Engineer: The target is a hemerythrin domain-containing protein from Micromonospora, with this sequence: MATNPIQQPSTVTAVPRPRSAPPGDLRGLARALATAPAEPRWREHMVGRLGPVRRGFAEHIRLTEGPAGLYAELLHEAPRLDRGVRLLAGEHTAIAAAIAALHHAVRLPSVPAEELREQARNLLRALDRHRQRGADLLWEAYQADLGGED

The starting minibinder is: MSDDDIDFEVSEEVKRAIKIVRKEAKKKELSESIKNLLDMYENLMKKSSFFNFTRDDLRELYRLAKKALRELSPESKKEFKKILRSALEKI

A model of the two together, with the target as the first chain:
Amino acid sequence: MATNPIQQPSTVTAVPRPRSAPPGDLRGLARALATAPAEPRWREHMVGRLGPVRRGFAEHIRLTEGPAGLYAELLHEAPRLDRGVRLLAGEHTAIAAAIAALHHAVRLPSVPAEELREQARNLLRALDRHRQRGADLLWEAYQADLGGED
Amino acid sequence: MSDDDIDFEVSEEVKRAIKIVRKEAKKKELSESIKNLLDMYENLMKKSSFFNFTRDDLRELYRLAKKALRELSPESKKEFKKILRSALEKI
């Protein structure tokens, strides 16, 4: 159960969390992963789906770590969360490296399809964990002001 | 894949939460902050771009949430917090 902060009634129970549908970029990559073995041009399709993911994640890094970004705002409001912010920023470095590695590997004919599929699965899992950890940190930052004792 | 797979699809739990909060807000003629937050939420769920939540979006979400929580009954506050959590997952 990702995140069960004290503000959630009892509560983020067996019912699945409200699904924030993955952004279209991530859905596109997941679809390409699901169909790649059956298609003669699957590498070309993977490359096409990785572009938007690369650009979107680069923008995410800018919006969070950049000047006047989300992390600077968060640390100004809740300095106690410094460790959590540093961990998220560390994940940015690892995920950006994983995206670049996959983008490079998909262009190499010698890399087996199964290896590319495993790298893509790991990337999608890492992105999902990152979204959940980011939401956890933001919830922690604001829950006291949102009536956290209910 | 059809248009039903677009980025603003939400769980049945959140749909119910939205209905509950809207019903209380309309019945009690509560401030526009609740309406504005729900509109902002819908716009966020419609975004197709990856991780595109800005600092200004967070500030506005927080400002509207604080105002809405002061007006809602305890029961509706619990439902409203489900909506907030769902919005934060877009970051």

Analyst: Every structure and every effect on binding here comes from a model's predictions, with nothing measured.

Engineer: Round 1 mutates the binder with K27→E and Y62→I. What do those residues touch?

Analyst: K27, in helix 1, has no lasting target contact. Y62, in helix 3, lies against target Y142 and hydrogen-bonds to D145. The pair is predicted to be beneficial and becomes the incumbent. E27 stays out of contact, while I62 keeps Y142 and gives up D145, which binder K66 now meets as the pose shifts. A compact hydrophobic side chain may suffice beside Y142, though neither mutation is isolated.

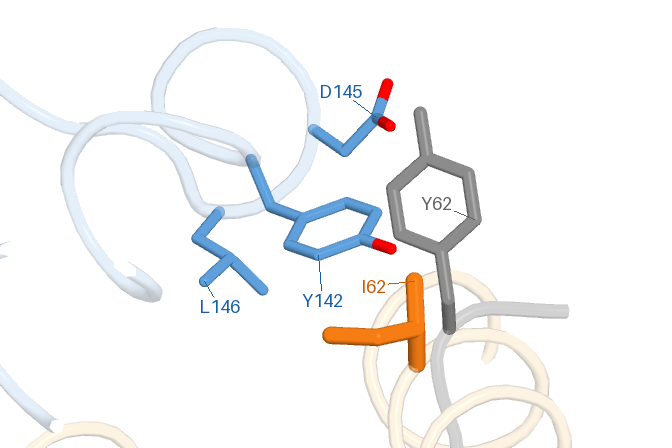
Y62→I beside target Y142, D145 and L146, with the old side chain gray, the new one orange and target residues blue. Each close-up shows one of several predicted models, with close polar atoms joined by dashes; the text follows the consensus of the predictions, so the two can differ.

Engineer: What about S49→G with L88→I in round 2?

Analyst: Loop residue S49 grazes target P23, and L88, in helix 4, rests on target A135, L138 and W139. Together they are predicted to be neutral, so the incumbent stands. G49 only brushes the target loop, and I88 keeps leucine's partners, suggesting that either side chain can cover this hydrophobic patch.

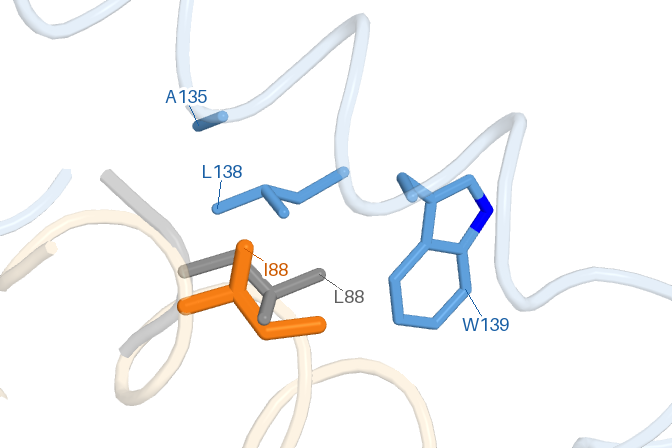
L88→I with target A135, L138 and W139.

Engineer: Round 3 brings F50→D and E89→Y.

Analyst: F50, in a loop, contacts target G24, L26, G56, F57 and L127, while E89, in helix 4, touches target A135. This design is predicted to bind more tightly, and both mutations carry forward. D50 hydrogen-bonds to the target's L26 backbone and forms a salt bridge with R27, despite D25's negative charge nearby. Y89 lies along target R131 and Q132, hydrogen-bonding to D128 and, through a backbone contact, to R131. These polar pairings plausibly outweigh the lost phenyl contacts, but the credit is shared.

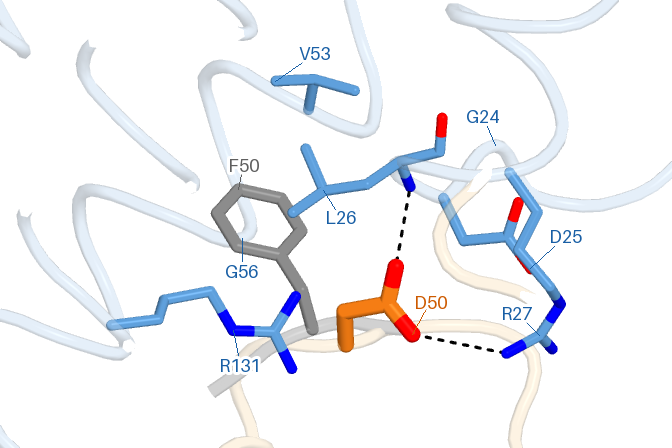
F50→D among target residues including D25, L26 and R27.

Engineer: How do F51→Y and Y89→R fare in round 4?

Analyst: The binder's loop residue F51 nestles among target L26, V53, G56, F57, H60 and L127, and Y89 has the contacts just described. The variant is predicted to bind much more weakly. Y51 keeps F57 and H60 and meets R131, but leaves the aliphatic residues. R89 hydrogen-bonds to Q132 and loses D128. A hydroxyl may fit that largely nonpolar pocket poorly, and arginine may be unwelcome beside target R131.

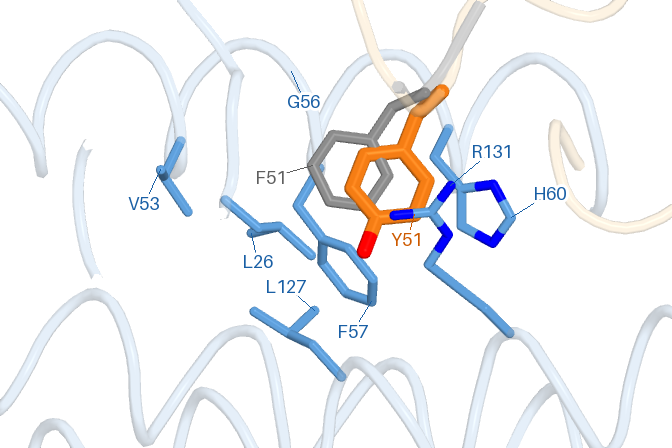
F51→Y among target residues including L26, F57, H60 and L127.

Engineer: Round 5 is D50→E alone.

Analyst: D50 holds the target's L26 backbone and R27. Lengthening it is predicted to be deleterious. E50 keeps the R27 salt bridge and adds one with target R131, but loses the backbone hydrogen bond. Aspartate's short reach seems to matter more than extra charge pairing.

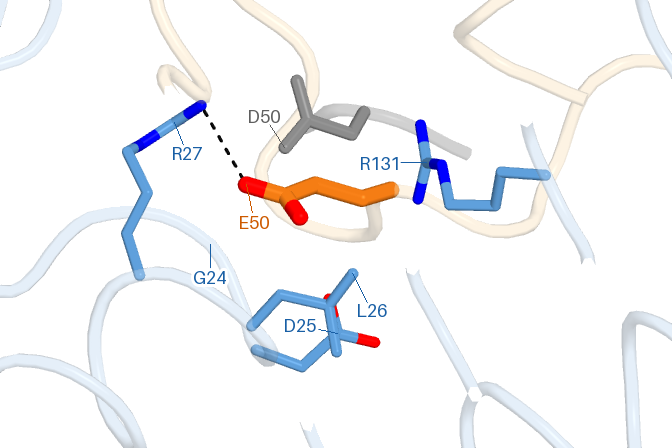
D50→E near target D25, L26, R27 and R131.

Engineer: And F53→Y in round 6?

Analyst: F53 is a binder loop residue leaning on target L70. With tyrosine, binding is predicted to be weaker. Y53 only skims target L63 and L70, and the shifted pose loses a backbone hydrogen bond between binder I91 and target H60. The polar tip probably suits these leucines poorly.

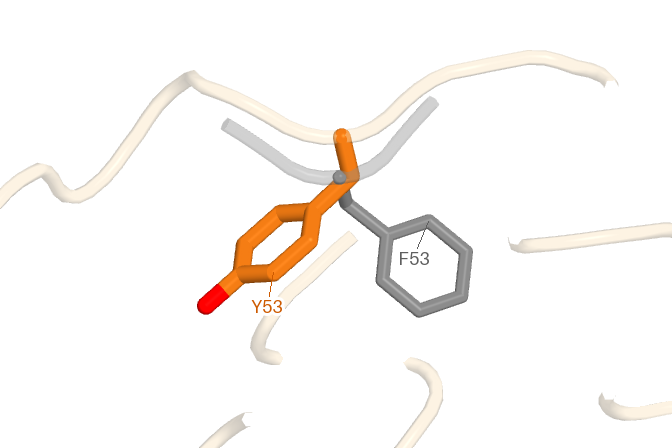
F53→Y, with the old binder laid onto the new pose and no target residue close enough to draw.

Engineer: Round 7 combines I6→Y and D50→Y.

Analyst: I6, in a loop near the binder's N-terminus, touches target R125 and D128, and D50 still pairs with target L26 and R27. The combination is predicted to be deleterious. Y6 moves to target A30 and L124. Y50 contacts target L26 and R131 without the backbone hydrogen bond or salt bridge. That fits a preference for aspartate, although Y6 may contribute.

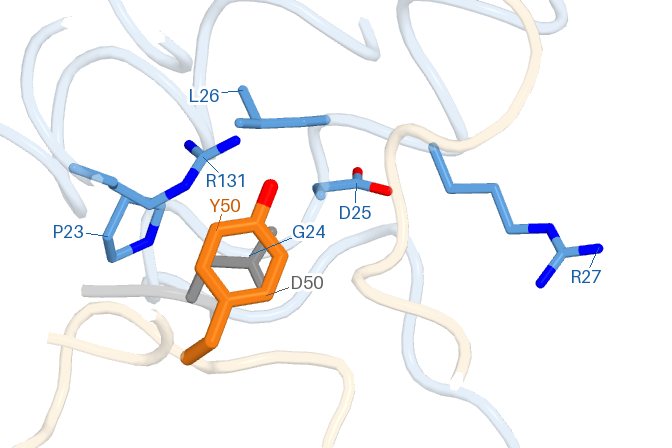
D50→Y near target L26, R27 and R131.

Engineer: What happens with L58→V and A65→F in round 8?

Analyst: Both sit in binder helix 3, where L58 spans target L70 and Y142 and A65 grazes target L146. Much weaker binding is predicted. F65 gains a firmer contact with L146, but V58 no longer reaches Y142, and the pose shifts. Valine may be too short, or the new ring may push the helix out of place.

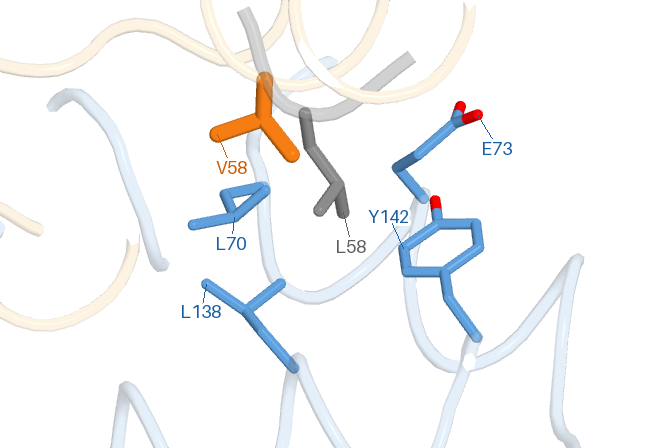
L58→V with target L70, E73, L138 and Y142.

Engineer: Round 9 tries S48→Y.

Analyst: S48, in a binder loop, lightly touches target G24 and D25. The mutation is predicted to be deleterious. Y48 reaches target A21 and P23, but the pose moves, separating binder L84 from target W139, R85 from D136 and I91 from H60. The ring's local gain apparently costs the fit elsewhere.

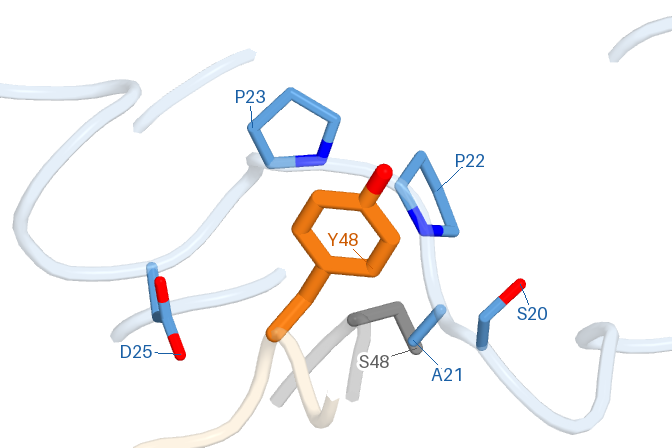
Target residues including A21, P23 and D25 around S48→Y.

Engineer: What does I91→A do in round 10?

Analyst: The binder's C-terminal I91 contacts target L70 and L138 and makes the backbone hydrogen bond with H60. Trimming it is predicted to be beneficial, giving a new incumbent. A91 keeps that bond but drops the leucine contacts, and binder D50 gains a hydrogen bond to the target's D25 backbone. Less bulk may let the binder settle, though the contacts don't clearly explain the gain.

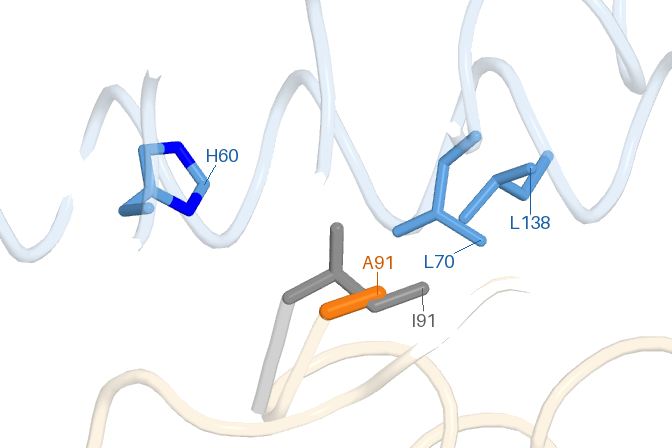
I91→A with target H60, L70 and L138.

Engineer: Round 11 pairs R59→Q with A65→E.

Analyst: In binder helix 3, R59 forms a salt bridge with target E73, and A65 sits at the edge of target L146. The pair is predicted to be strongly deleterious. The model cannot place this binder reliably, so its contacts are unknown. Losing the charge pair, or putting an acid beside a leucine, could be responsible.

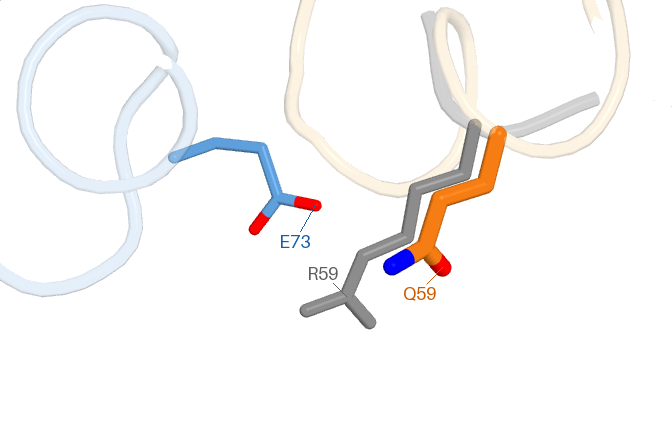
R59→Q near target E73, with the variant laid onto the earlier design's pose.

Engineer: How about L38→F and L88→I in round 12?

Analyst: L38, in helix 2, makes no persistent target contact, while L88 covers target A135, L138 and W139. This variant is predicted to bind far more weakly. F38 stays off the target and I88 keeps the same partners, yet binder S49 and D50 lose their hydrogen bonds to target D25. Since I88 appears in neutral round 2, F38 may be disturbing the binder's fold, but the backgrounds differ.

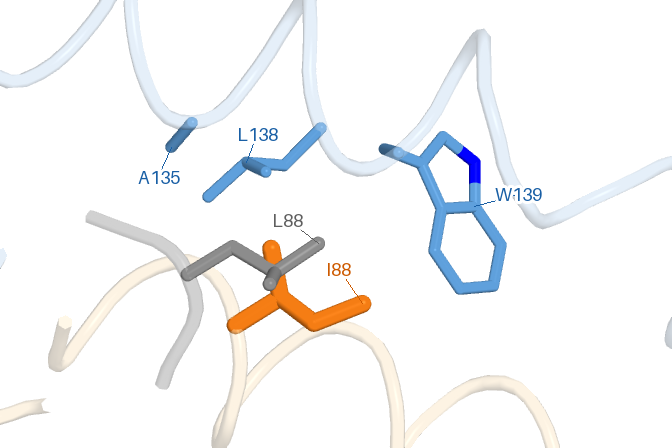
L88→I beside target A135, L138 and W139.

Engineer: Round 13 has D7→L with D50→E.

Analyst: Loop residue D7 skims target R27 and A30, while D50 grips the target's D25 and L26 backbone and R27's charge. The predicted effect is strongly deleterious. The binder adopts a different pose, with L7 out of steady contact and E50 merely brushing target P18. Glutamate is already unfavorable in round 5, and L7 may compound that.

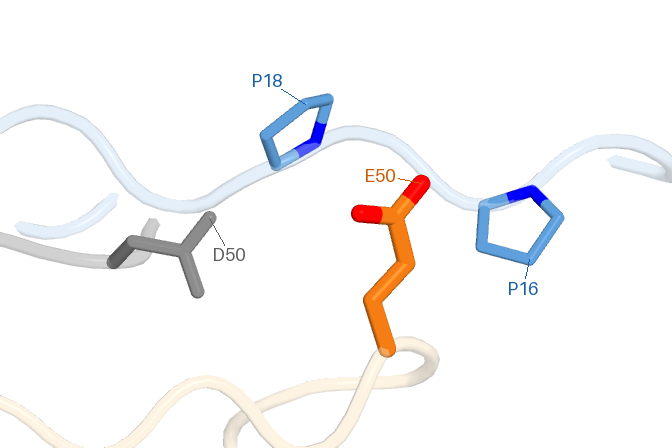
D50→E near target P16 and P18, with the old binder laid onto the new pose.

Engineer: And F8→D with E9→Y in round 14?

Analyst: In the binder's N-terminal loop, F8 lies on target L26, L124 and D128, and E9 touches target R27 and salt-bridges to R31. The pair is predicted to be neutral and is not kept. D8 only grazes R27, while Y9 rests against it with a hydrogen bond. Either this loop contributes little, or the gains offset the losses.

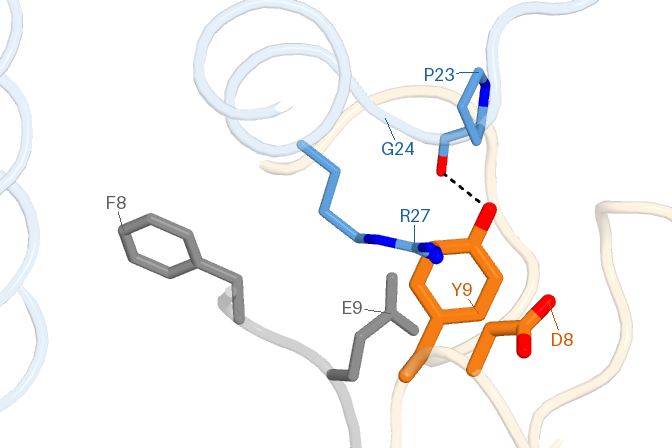
F8→D and E9→Y near target P23, G24 and R27, with the old binder laid onto the new pose.

Engineer: Round 15 introduces R59→K and K66→H.

Analyst: From binder helix 3, R59 pairs with target E73 and K66 touches target D145. Binding is predicted to be much weaker, and no trustworthy pose emerges. Lysine keeps the charge but lacks arginine's hydrogen-bonding geometry, while histidine is mostly uncharged. Either could loosen the hold on these acidic residues.

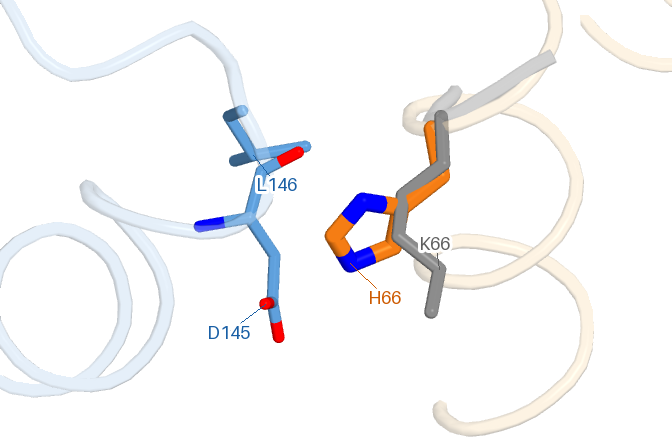
K66→H near target D145 and L146, with the variant laid onto the earlier design's pose.

Engineer: What comes of M45→E in round 16?

Analyst: M45, in binder helix 2, has only a glancing contact with target R27. Its replacement is predicted to be strongly deleterious. E45 finds no stable partner, and the binder docks differently. So small a lost contact hardly explains this; methionine may support the binder's own structure.

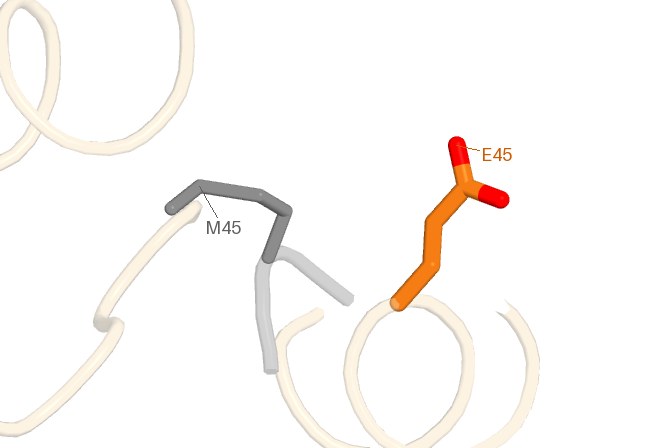
M45→E, with the old binder laid onto the new pose and no target residue near enough to show.

Engineer: Round 17 makes R85→M and L88→A.

Analyst: Both helix 4 residues lean on target W139, and L88 also covers A135 and L138. The design is predicted to bind much more weakly. M85 retains W139 and adds A135, but A88 no longer reaches the tryptophan. Uncovering that ring is a likely cost, though losing arginine's charge could matter too.

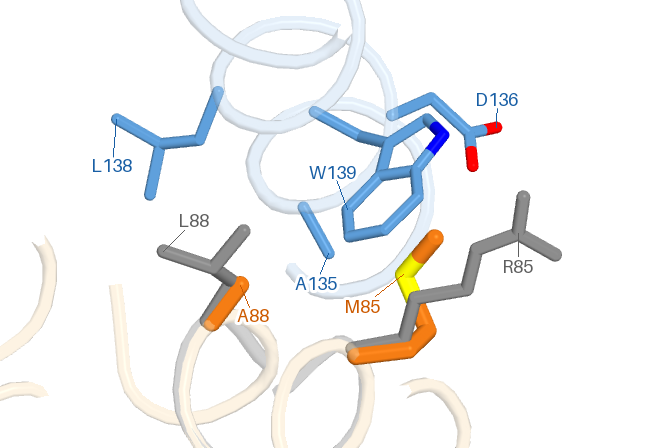
R85→M and L88→A with target A135, D136, L138 and W139.

Engineer: Which design is best overall?

Analyst: The incumbent from round 10, carrying K27→E, F50→D, Y62→I, E89→Y and I91→A. It is predicted to bind far more tightly than the start, with a confidently modelled interface.

Its sequence is: MSDDDIDFEVSEEVKRAIKIVRKEAKEKELSESIKNLLDMYENLMKKSSDFNFTRDDLRELIRLAKKALRELSPESKKEFKKILRSALYKA

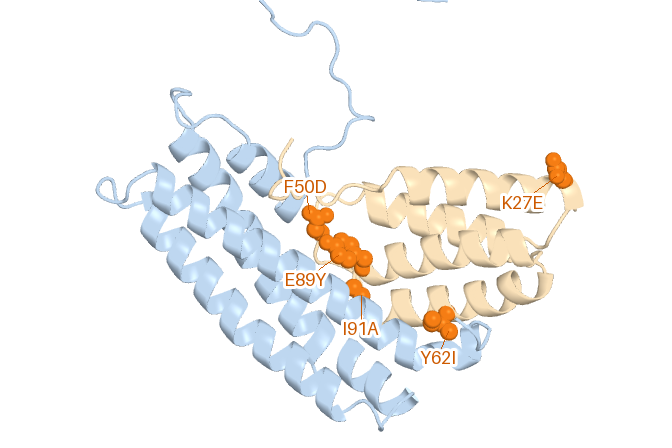
The final complex, with the target pale blue, the binder pale orange and side chains that differ from the start as orange spheres.

Engineer: So what does this target want from a binder?

Analyst: The predictions favor a short acid at binder position 50, meeting the target's D25 and L26 backbone and R27. They favor phenylalanine at 51, in the pocket lined by target L26, F57, H60 and L127, and at 53, against target L70. Binder L58, I62 and L88 provide hydrophobic cover for the target's L138, W139 and Y142 surface. Binder R59 and K66 face acidic E73 and D145, Y89 reaches target D128 and R131, and a small residue suits position 91.

They disfavor a longer side chain at binder 50, tyrosine at 48 or 53, and glutamate at 45. Less certainly, because those mutations come in pairs, avoid a hydroxyl at 51, shortening 58 or 88, replacing R59, and adding bulk at 38.